Nanobody design against a Bacteroidota plasmid stabilization protein

The binder covers a surface of a Bacteroidota plasmid stabilization protein where a beta strand lies beside helices. The strand is largely hydrophobic, while the helices mix small and aromatic side chains with many acidic ones.

Target sequence: MVSRKIVIKQTVAESIAEVSWYLESEGLPATAEKFADDVYDFIERLGDNRKRYKTCREPQRTLMGYKCISYKKKYTIVFIELDAEIIICEFIPSKMIHW

Starting nanobody (VHH) sequence: EVQLVESGGRLVRTGGSLRLSCAASGLTVSKHTISWFRQAPGKEREVVADIYANKNIVWHADFVKGRFTISRDNAKNTVYLQMNSLKPEDTAVYYCARSPSWSLSKADHWGQGTQVTVSS

The two are predicted to dock like this:
């Protein structure tokens, strides 16, 4: 069985880090680490070859063939699905997307 | 005691390939985010790539995109950096480090470094 490799863009790593940095600055370093770890756990599960994902409903991302999935009803993860890898392109608040 | 030991740095020609190794003891590489950094003479240390704890997730800096690949062999407790299409500007001491998954600037354990020199 082949699990697809997950490659994230720098902007995705930065977006996740911004949330964790905020949590650390509020005196919550363990929560900051857990938030990031939980997001990366979720992202890793996208590599499961048995899963199928829908294209984004948002017109421009649909046209480009991007896939979208909700995280905790608060964030949207935008990615490209390839045969051997998944490229994570965005991690943004869902309210920032014009559906 | 946590130790990270880099090896494999050497002189190579432009366009050549090289694989660096980071062997760990006192920690399990699969349970930590491991990063490669590099530092060229007179420049600040910069992050090159990450491999995330217990995850099949990697990140590579834009300046090495498509040329370098980070990987992990859990059985050997070792992280690798495969370096292809090497350029003179890749000349640097390369370090592996343990970092929090959300901030590479907070690496808390470093290896001794291994010198990579890329000739014209």
């Amino acid at each position: 069985m082949v699990s697809r490799k997950i490659v994230i863009k720098q902007t995705v790593a930065e977006s996740i880090a911004e949330v964790s940095w905020y949590l650390e600055s509020e005196g919550l370093p363990a929560t900051a680490e857990k938030f990031a770890d939980d997001v990366y756990d979720f992202i890793e599960r996208l590599g499961d070859n048995r899963k199928r994902y829908k294209t984004c409903r948002e017109p421009q991302r649909t046209l480009m063939g991007y896939k979208c999935i909700s995280y905790k009803k608060k964030y949207t993860i935008v990615f490209i699905e390839l045969d051997a890898e998944i490229i994570i392109c965005e991690f943004i608040p869902s309210k920032m997307i014009h559906w | 005691e946590v130790q990270l030991v880099e090896s494999g740095g050497r002189l190579v020609r432009t366009g050549g390939s090289l694989r660096l190794s980071c062997a760990a003891s006192g920690l399990t590489v699969s349970k930590h985010t491991i990063s490669w950094f590099r530092q060229a003479p007179g420049k600040e240390r910069e992050v090159v790539a990450d491999i995330y704890a217990n995850k099949n997730i990697v990140w590579h800096a834009d300046f090495v995109k498509g040329r370098f690949t980070i990987s992990r062999d859990n059985a050997k407790n070792t992280v690798y950096l495969q370096m292809n299409s090497l350029k003179p500007e890749d000349t640097a001491v390369y370090y592996c480090a343990r970092s929090p998954s959300w901030s590479l600037s907070k690496a808390d354990h470093w290896g001794q470094g291994t010198q990579v020199t890329v000739s014209s």

Numbering is sequential along each chain and follows no antibody scheme. The target's strand includes K5 to I8, and the helical parts of the site span Q10 to E24 and A32 to E44. Every structure and binding outcome here comes from computation, with nothing measured. Each trial alters the working design, the best so far, and is compared with it. The starting nanobody has no reliable predicted position on the target.

Trial 1. With N56->W and W59->M in the binder's CDR2, predicted binding is greatly improved. The nanobody now takes a definite position. Its W56 rests against target K5, pairs backbones with target I6 and makes a backbone hydrogen bond to target E44, while its M59 lies against target I8 and Q10. Flexible methionine may fit there better than bulky tryptophan, but neither substitution can take the credit alone. Both enter the working design.

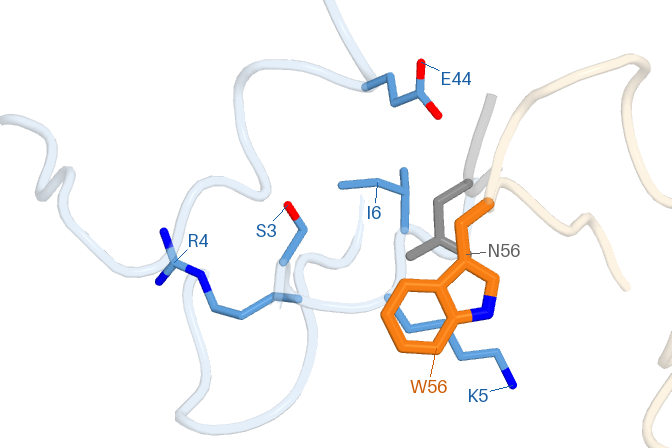
N56->W near target K5, I6 and E44, with the old side chain gray, the new one orange and target residues blue. Throughout, dashed lines are the polar contacts of just the one model drawn; the description keeps to bonds found in a majority of the models.

Trial 2. M59->I, in CDR2, is predicted to impair binding severely. Methionine contacts target I8 and Q10, whereas with isoleucine the binder cannot be placed reliably. Both are hydrophobic and similar in size, so shape probably matters: isoleucine branches next to the backbone and has less reach. M59 stays.

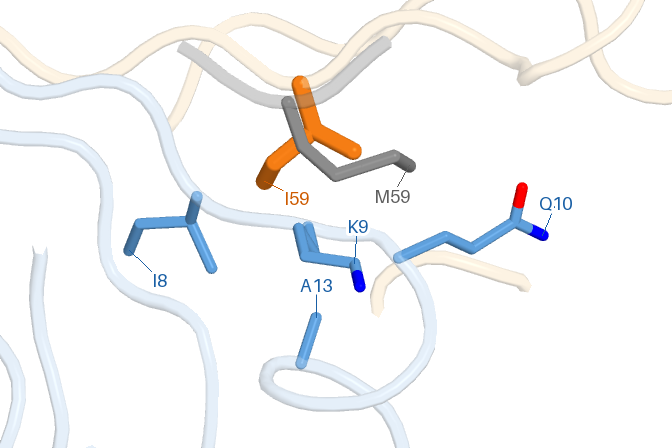
M59->I beside target I8, K9, Q10 and A13.

Trial 3. The CDR2 pair N54->D and I57->F sharply reduces predicted binding. Binder N54 only grazes target E44, but binder I57 nestles among target I6, I8, Y40 and E44. The variant has no dependable pose. Aspartate may be repelled by the acidic helix, phenylalanine may crowd its neighbours, or both. Neither is kept.

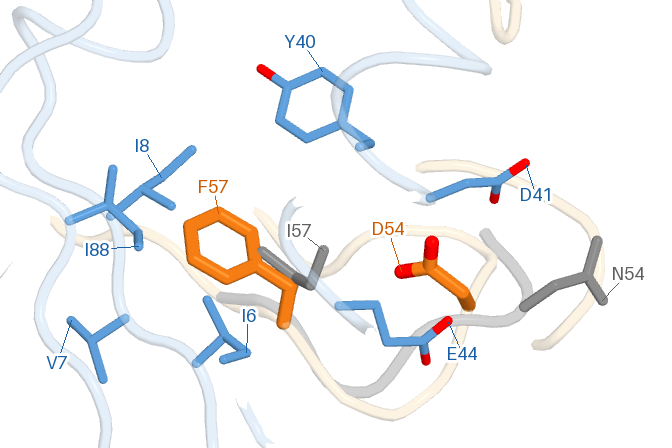
N54->D and I57->F, overlaid on the earlier pose, near target I6, I8, Y40 and E44.

Trial 4. After I57->Y alone in CDR2, predicted binding is greatly reduced. Isoleucine's contacts with target I6, I8, Y40 and E44 give way to an uncertain placement. Together with the phenylalanine variant, this suggests that the space between strand and helix is too tight for an aromatic ring. I57 stays.

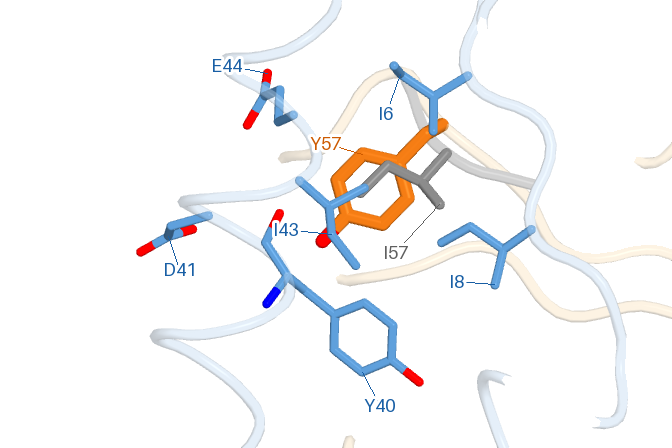
I57->Y among target I6, I8, Y40, I43 and E44.

Trial 5. In CDR3, W102->L is predicted to improve binding. Tryptophan spreads over target A17, S20, W21, E24, E33 and A36; leucine sits against target A36, D37 and Y40. Binder K55 trades packing against target D41 and E44 for a salt bridge to D37, and binder I57 reaches target I43, although binder W56 loses its backbone bond to target I6. The smaller side chain may let the binder settle better against the helix. L102 is carried forward.

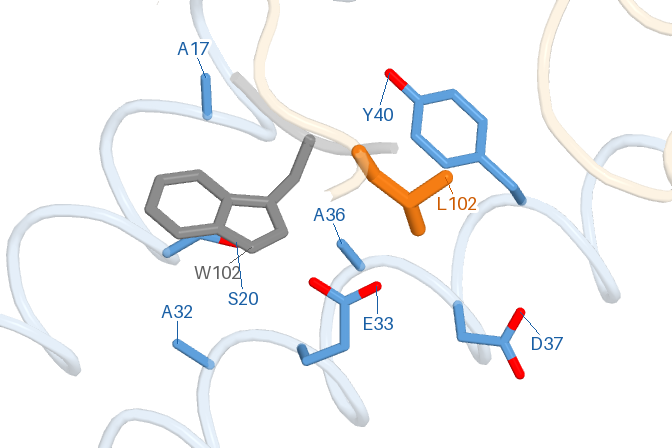
W102->L near target A17, S20, E33, A36, D37 and Y40.

Trial 6. Predicted binding is reduced by S103->P in CDR3. Serine brushes target W21, and proline makes no lasting contact. Binder I57 loses target I8 and I43, and binder L102 loses target D37, though binder K55 and W56 regain earlier contacts. Proline's constrained backbone may reshape the loop and shift the interface. It is discarded.

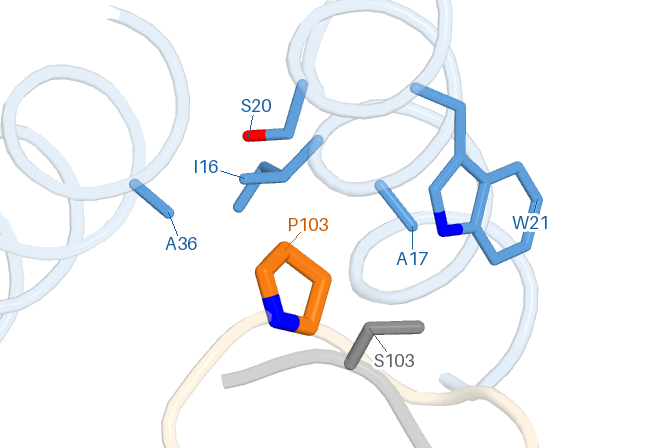
S103->P beside target A17, S20, W21 and A36.

Trial 7. Combining W56->Y in CDR2 with S103->T in CDR3 leaves predicted binding essentially unchanged. Tyrosine keeps the backbone hydrogen bond to target E44, a bond that needs no particular side chain. Threonine, like serine, makes only glancing contact, now with target S20 and A36 as well as W21. Binder I57 loses target I8 without evident net cost. Neither substitution is adopted.

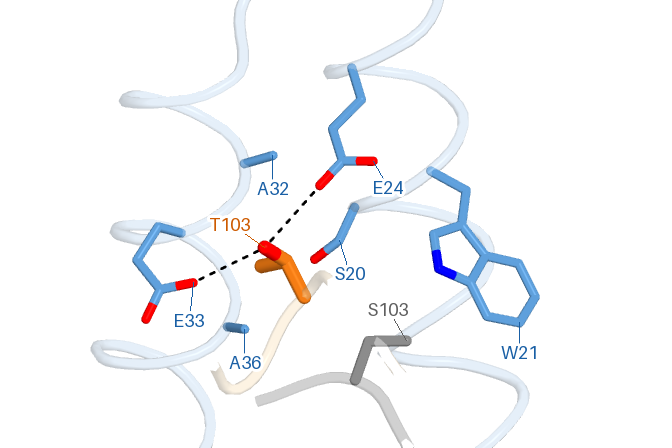
S103->T near target S20, W21 and A36.

Trial 8. K106->N, in CDR3, greatly reduces predicted binding. Neither residue touches the target steadily, though binder I57 slips away from target I8 and I43. The contacts do not explain so large an effect. Lysine might support the loop's shape or attract the acidic surface from a distance. K106 stays.

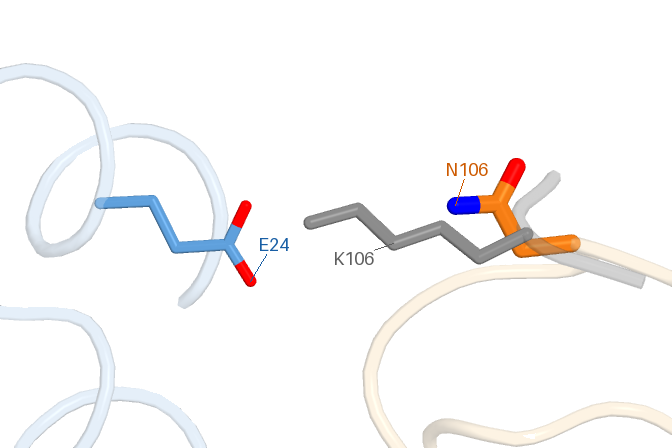
K106->N with target E24.

Trial 9. Together, N54->H in CDR2 and S105->R in CDR3 are predicted to impair binding. The old residues merely skim target E44 and W21, respectively. Histidine lies against target Y40 and D41 and hydrogen bonds to the latter, while arginine forms a salt bridge with target E14. However, binder K55 loses its bridge to target D37, and binder I57 loses target I43. The new contacts may displace more useful ones, and the pair is dropped.

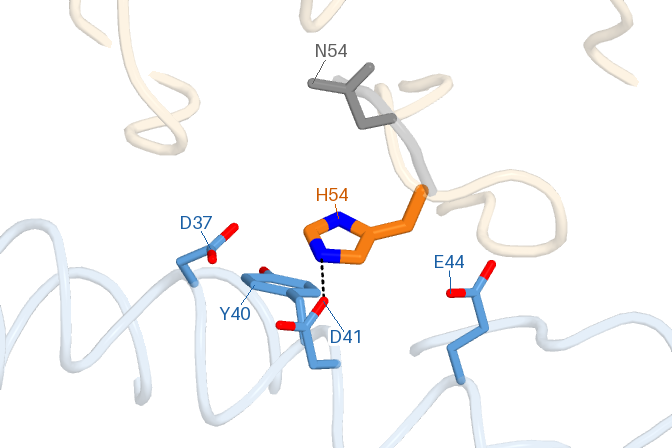
N54->H beside target D37, Y40, D41 and E44.

Trial 10. With M59->W in CDR2 and S105->N in CDR3, predicted binding is sharply reduced. Binder M59 had rested on target I8 and Q10, and binder S105 had grazed target W21; now no reliable pose emerges. Tryptophan at 59 is suspect because the starting design also has it, but this trial cannot separate the substitutions. Both are rejected.

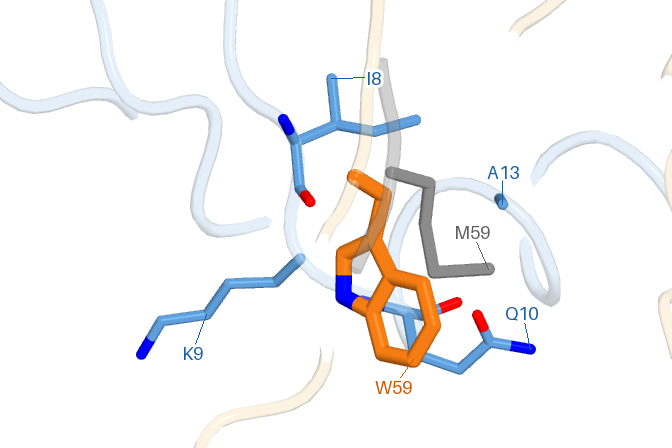
M59->W near target I8, K9, Q10 and A13.

Trial 11. The CDR2 substitution K55->Y is predicted to impair binding greatly. Lysine forms salt bridges with target D37 and D41 and leans on target Y40. Tyrosine contacts target Y40, D41 and E44, and hydrogen bonds to D41 and the backbone of D37. These neutral interactions apparently cannot replace a positive charge between two carboxylates. K55 stays.

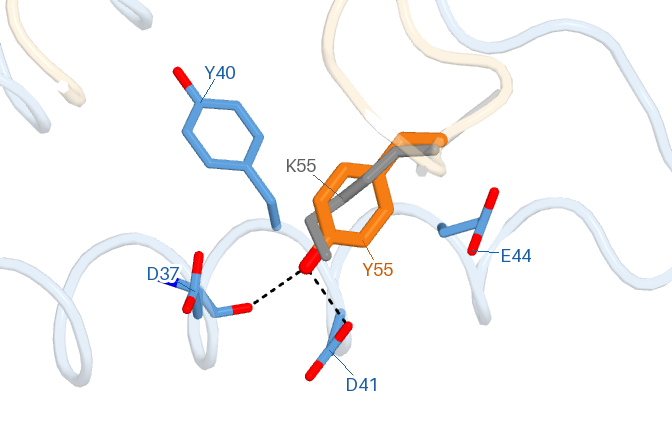
K55->Y facing target D37, Y40, D41 and E44.

Trial 12. Predicted binding is reduced with L102->S in CDR3. Leucine's contacts with target A36, D37 and Y40 are exchanged for packing and a hydrogen bond at target E33. CDR2 gains some packing, but its K55 loses the salt bridge to target D37, its W56 the bond to target E44, and its I57 the contact with target I43. Serine may be too small and polar to hold the same arrangement. L102 remains.

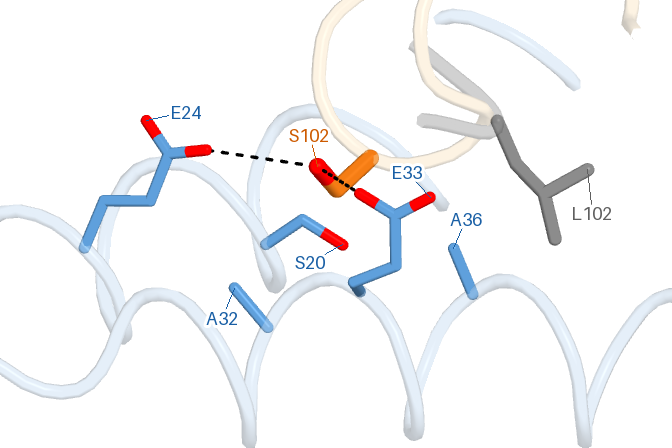
L102->S near target A32, E33 and A36, with the old binder overlaid on the new pose.

Trial 13. Y52->F and V58->N, both in CDR2, greatly reduce predicted binding. Binder Y52 had touched target I8 and Y40, while binder V58 had paired backbones with target I6 and I8 and lain against V7. The variant cannot be placed with confidence. Asparagine favors strands less than valine does, and the missing tyrosine hydroxyl may also matter, so the cause is unresolved. Neither is kept.

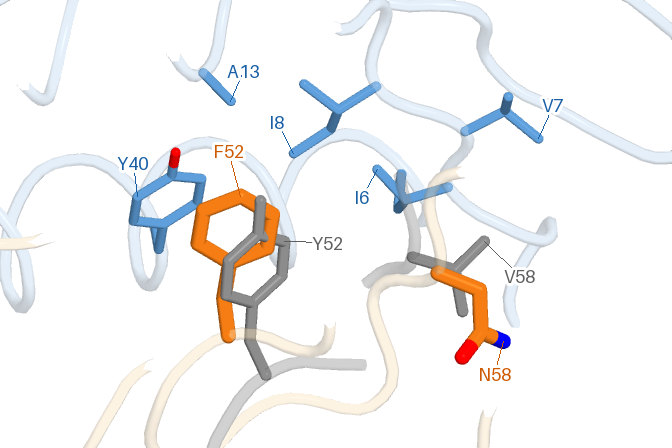
Y52->F and V58->N beside target I6, V7, I8 and Y40.

Trial 14. V58->M in CDR2 with S101->H in CDR3 is predicted to impair binding. Methionine preserves the backbone bonds to target I6 and I8, but its side chain meets target K5 instead of V7. Histidine, like serine, only brushes target E33. Binder K55 and W56 gain contacts, while binder I57 loses target I43. Valine may suit the strand better, though either substitution could be responsible. Both are dropped.

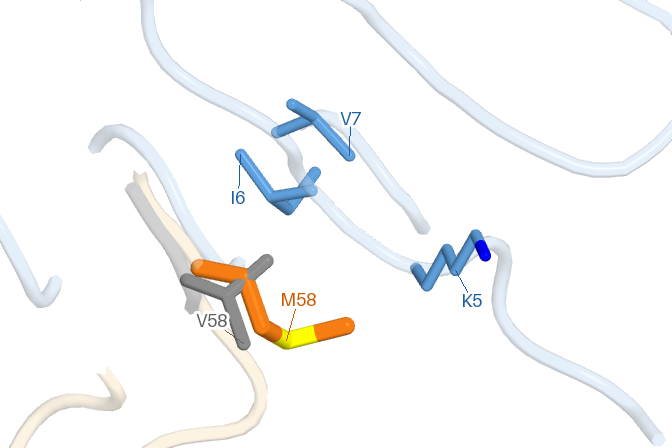
V58->M alongside target K5, I6 and V7.

Trial 15. Predicted binding is greatly reduced by M59->W in CDR2 plus S101->P in CDR3. Methionine's contacts with target I8 and Q10, and serine's light touch on target E33, give way to an undetermined pose. This again fits a poor tolerance for tryptophan at 59, although proline may contribute. The working design stands.

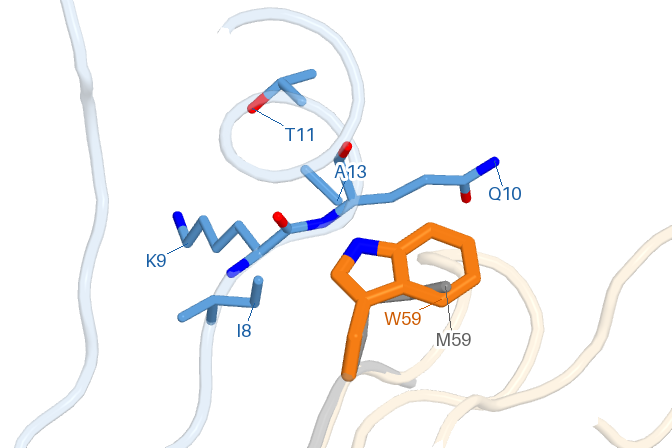
M59->W, overlaid on the earlier pose, near target I8, Q10 and A13.

Trial 16. With W56->Q in CDR2 and S103->A in CDR3, predicted binding is improved. Glutamine retains the backbone hydrogen bond to target E44. Where serine grazed target W21, alanine sits against target A32 and bonds through its backbone to target E33, while binder L102 loses target Y40. A small nonpolar side chain may let CDR3 approach the helix more closely, but glutamine's contribution cannot be separated. Both join the working design.

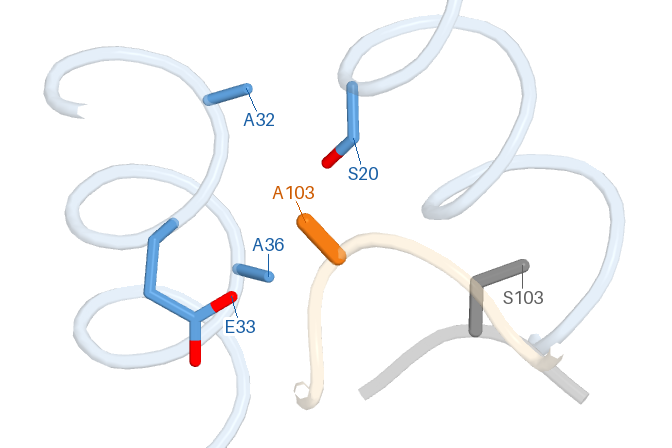
S103->A near target S20, A32, E33 and A36, with the old binder overlaid on the new pose.

Trial 17. The CDR3 pair L102->R and A103->M is predicted to impair binding severely. Leucine and alanine contact target D37 and A32, respectively, and both make backbone bonds to target E33. Arginine scarcely reaches target A36, and methionine finds no steady partner. Binder S101 also loses its bond to target E33, and binder K55 its bridge to target D37. The longer side chains probably push the loop away. Neither is kept.

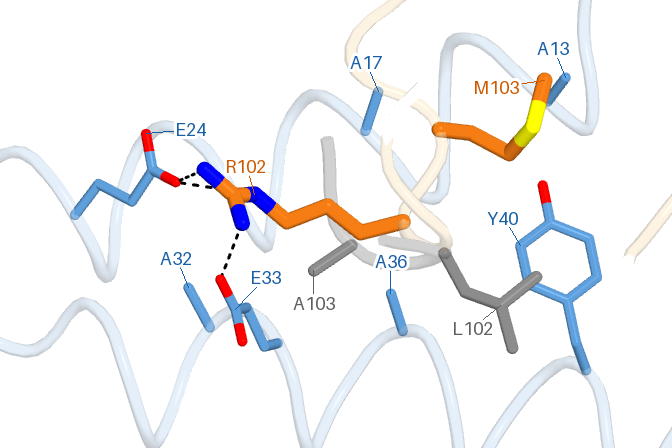
L102->R and A103->M near target A32, E33 and A36, with the old binder overlaid on the new pose.

Trial 18. S101->P alone, in CDR3, reduces predicted binding. Serine hydrogen bonds to target E33, whereas proline has no lasting contact. Binder L102 and A103 also lose their backbone bonds to that glutamate, and A103 leaves target A32. Proline cannot donate a hydrogen bond and restricts the backbone, which plausibly unravels this small network. S101 stays.

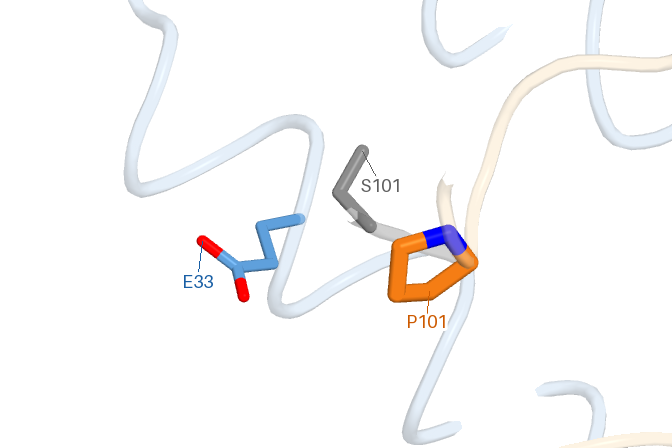
S101->P beside target E33.

Trial 19. After L104->N in CDR3, predicted binding is about the same. Leucine lies against target W21 and E24, while asparagine only skims E24, and binder L102 regains target Y40. Either that gain compensates or the lost packing contributes little. The working design keeps L104.

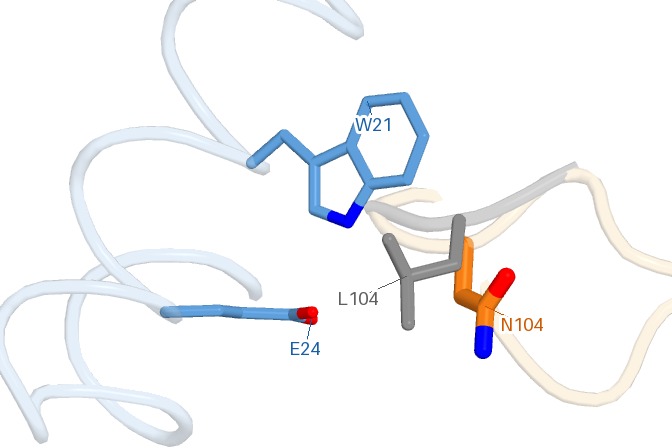
L104->N near target W21 and E24.

The best design overall comes from trial 16. It differs from the start by N56->Q, W59->M, W102->L and S103->A, with greatly improved predicted binding and a confidently modelled interface.

Final sequence: EVQLVESGGRLVRTGGSLRLSCAASGLTVSKHTISWFRQAPGKEREVVADIYANKQIVMHADFVKGRFTISRDNAKNTVYLQMNSLKPEDTAVYYCARSPSLALSKADHWGQGTQVTVSS

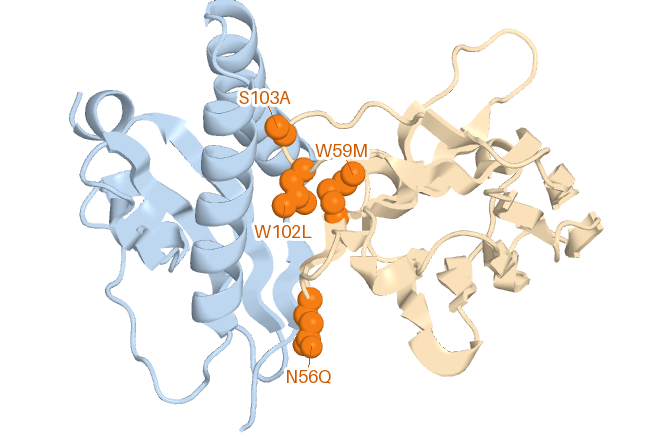
The final complex, with the target pale blue, the binder pale orange and side chains that differ from the start as orange spheres.

The predictions favor a binder whose CDR2 pairs with the target's strand and grips the neighbouring helix. Strand-friendly V58 supplies backbone bonds to target I6 and I8, aliphatic I57 fills the space between strand and helix, and flexible, unbranched M59 covers target I8 and Q10. The binder's aromatic Y52 meets target I8 and Y40, and its framework D62 adds a backbone bond to target Q10. A positive charge is favored at binder position 55, opposite target D37 and D41. Binder position 56 bonds through its backbone and appears to accept several side chains.

In CDR3, the predictions favor a hydrogen bond donor at 101, a medium-sized hydrophobic residue at 102 and a small one at 103, all bonding to target E33. Binder position 104 tolerates asparagine, while K106 is favored despite having no steady contact. The predictions argue against tyrosine at binder position 55, aromatic rings at 57, isoleucine or tryptophan at 59, serine or tryptophan at 102, proline at 101 or 103, and long side chains at 102 and 103 together. They also disfavor adding contacts at the cost of the salt bridge between binder K55 and target D37.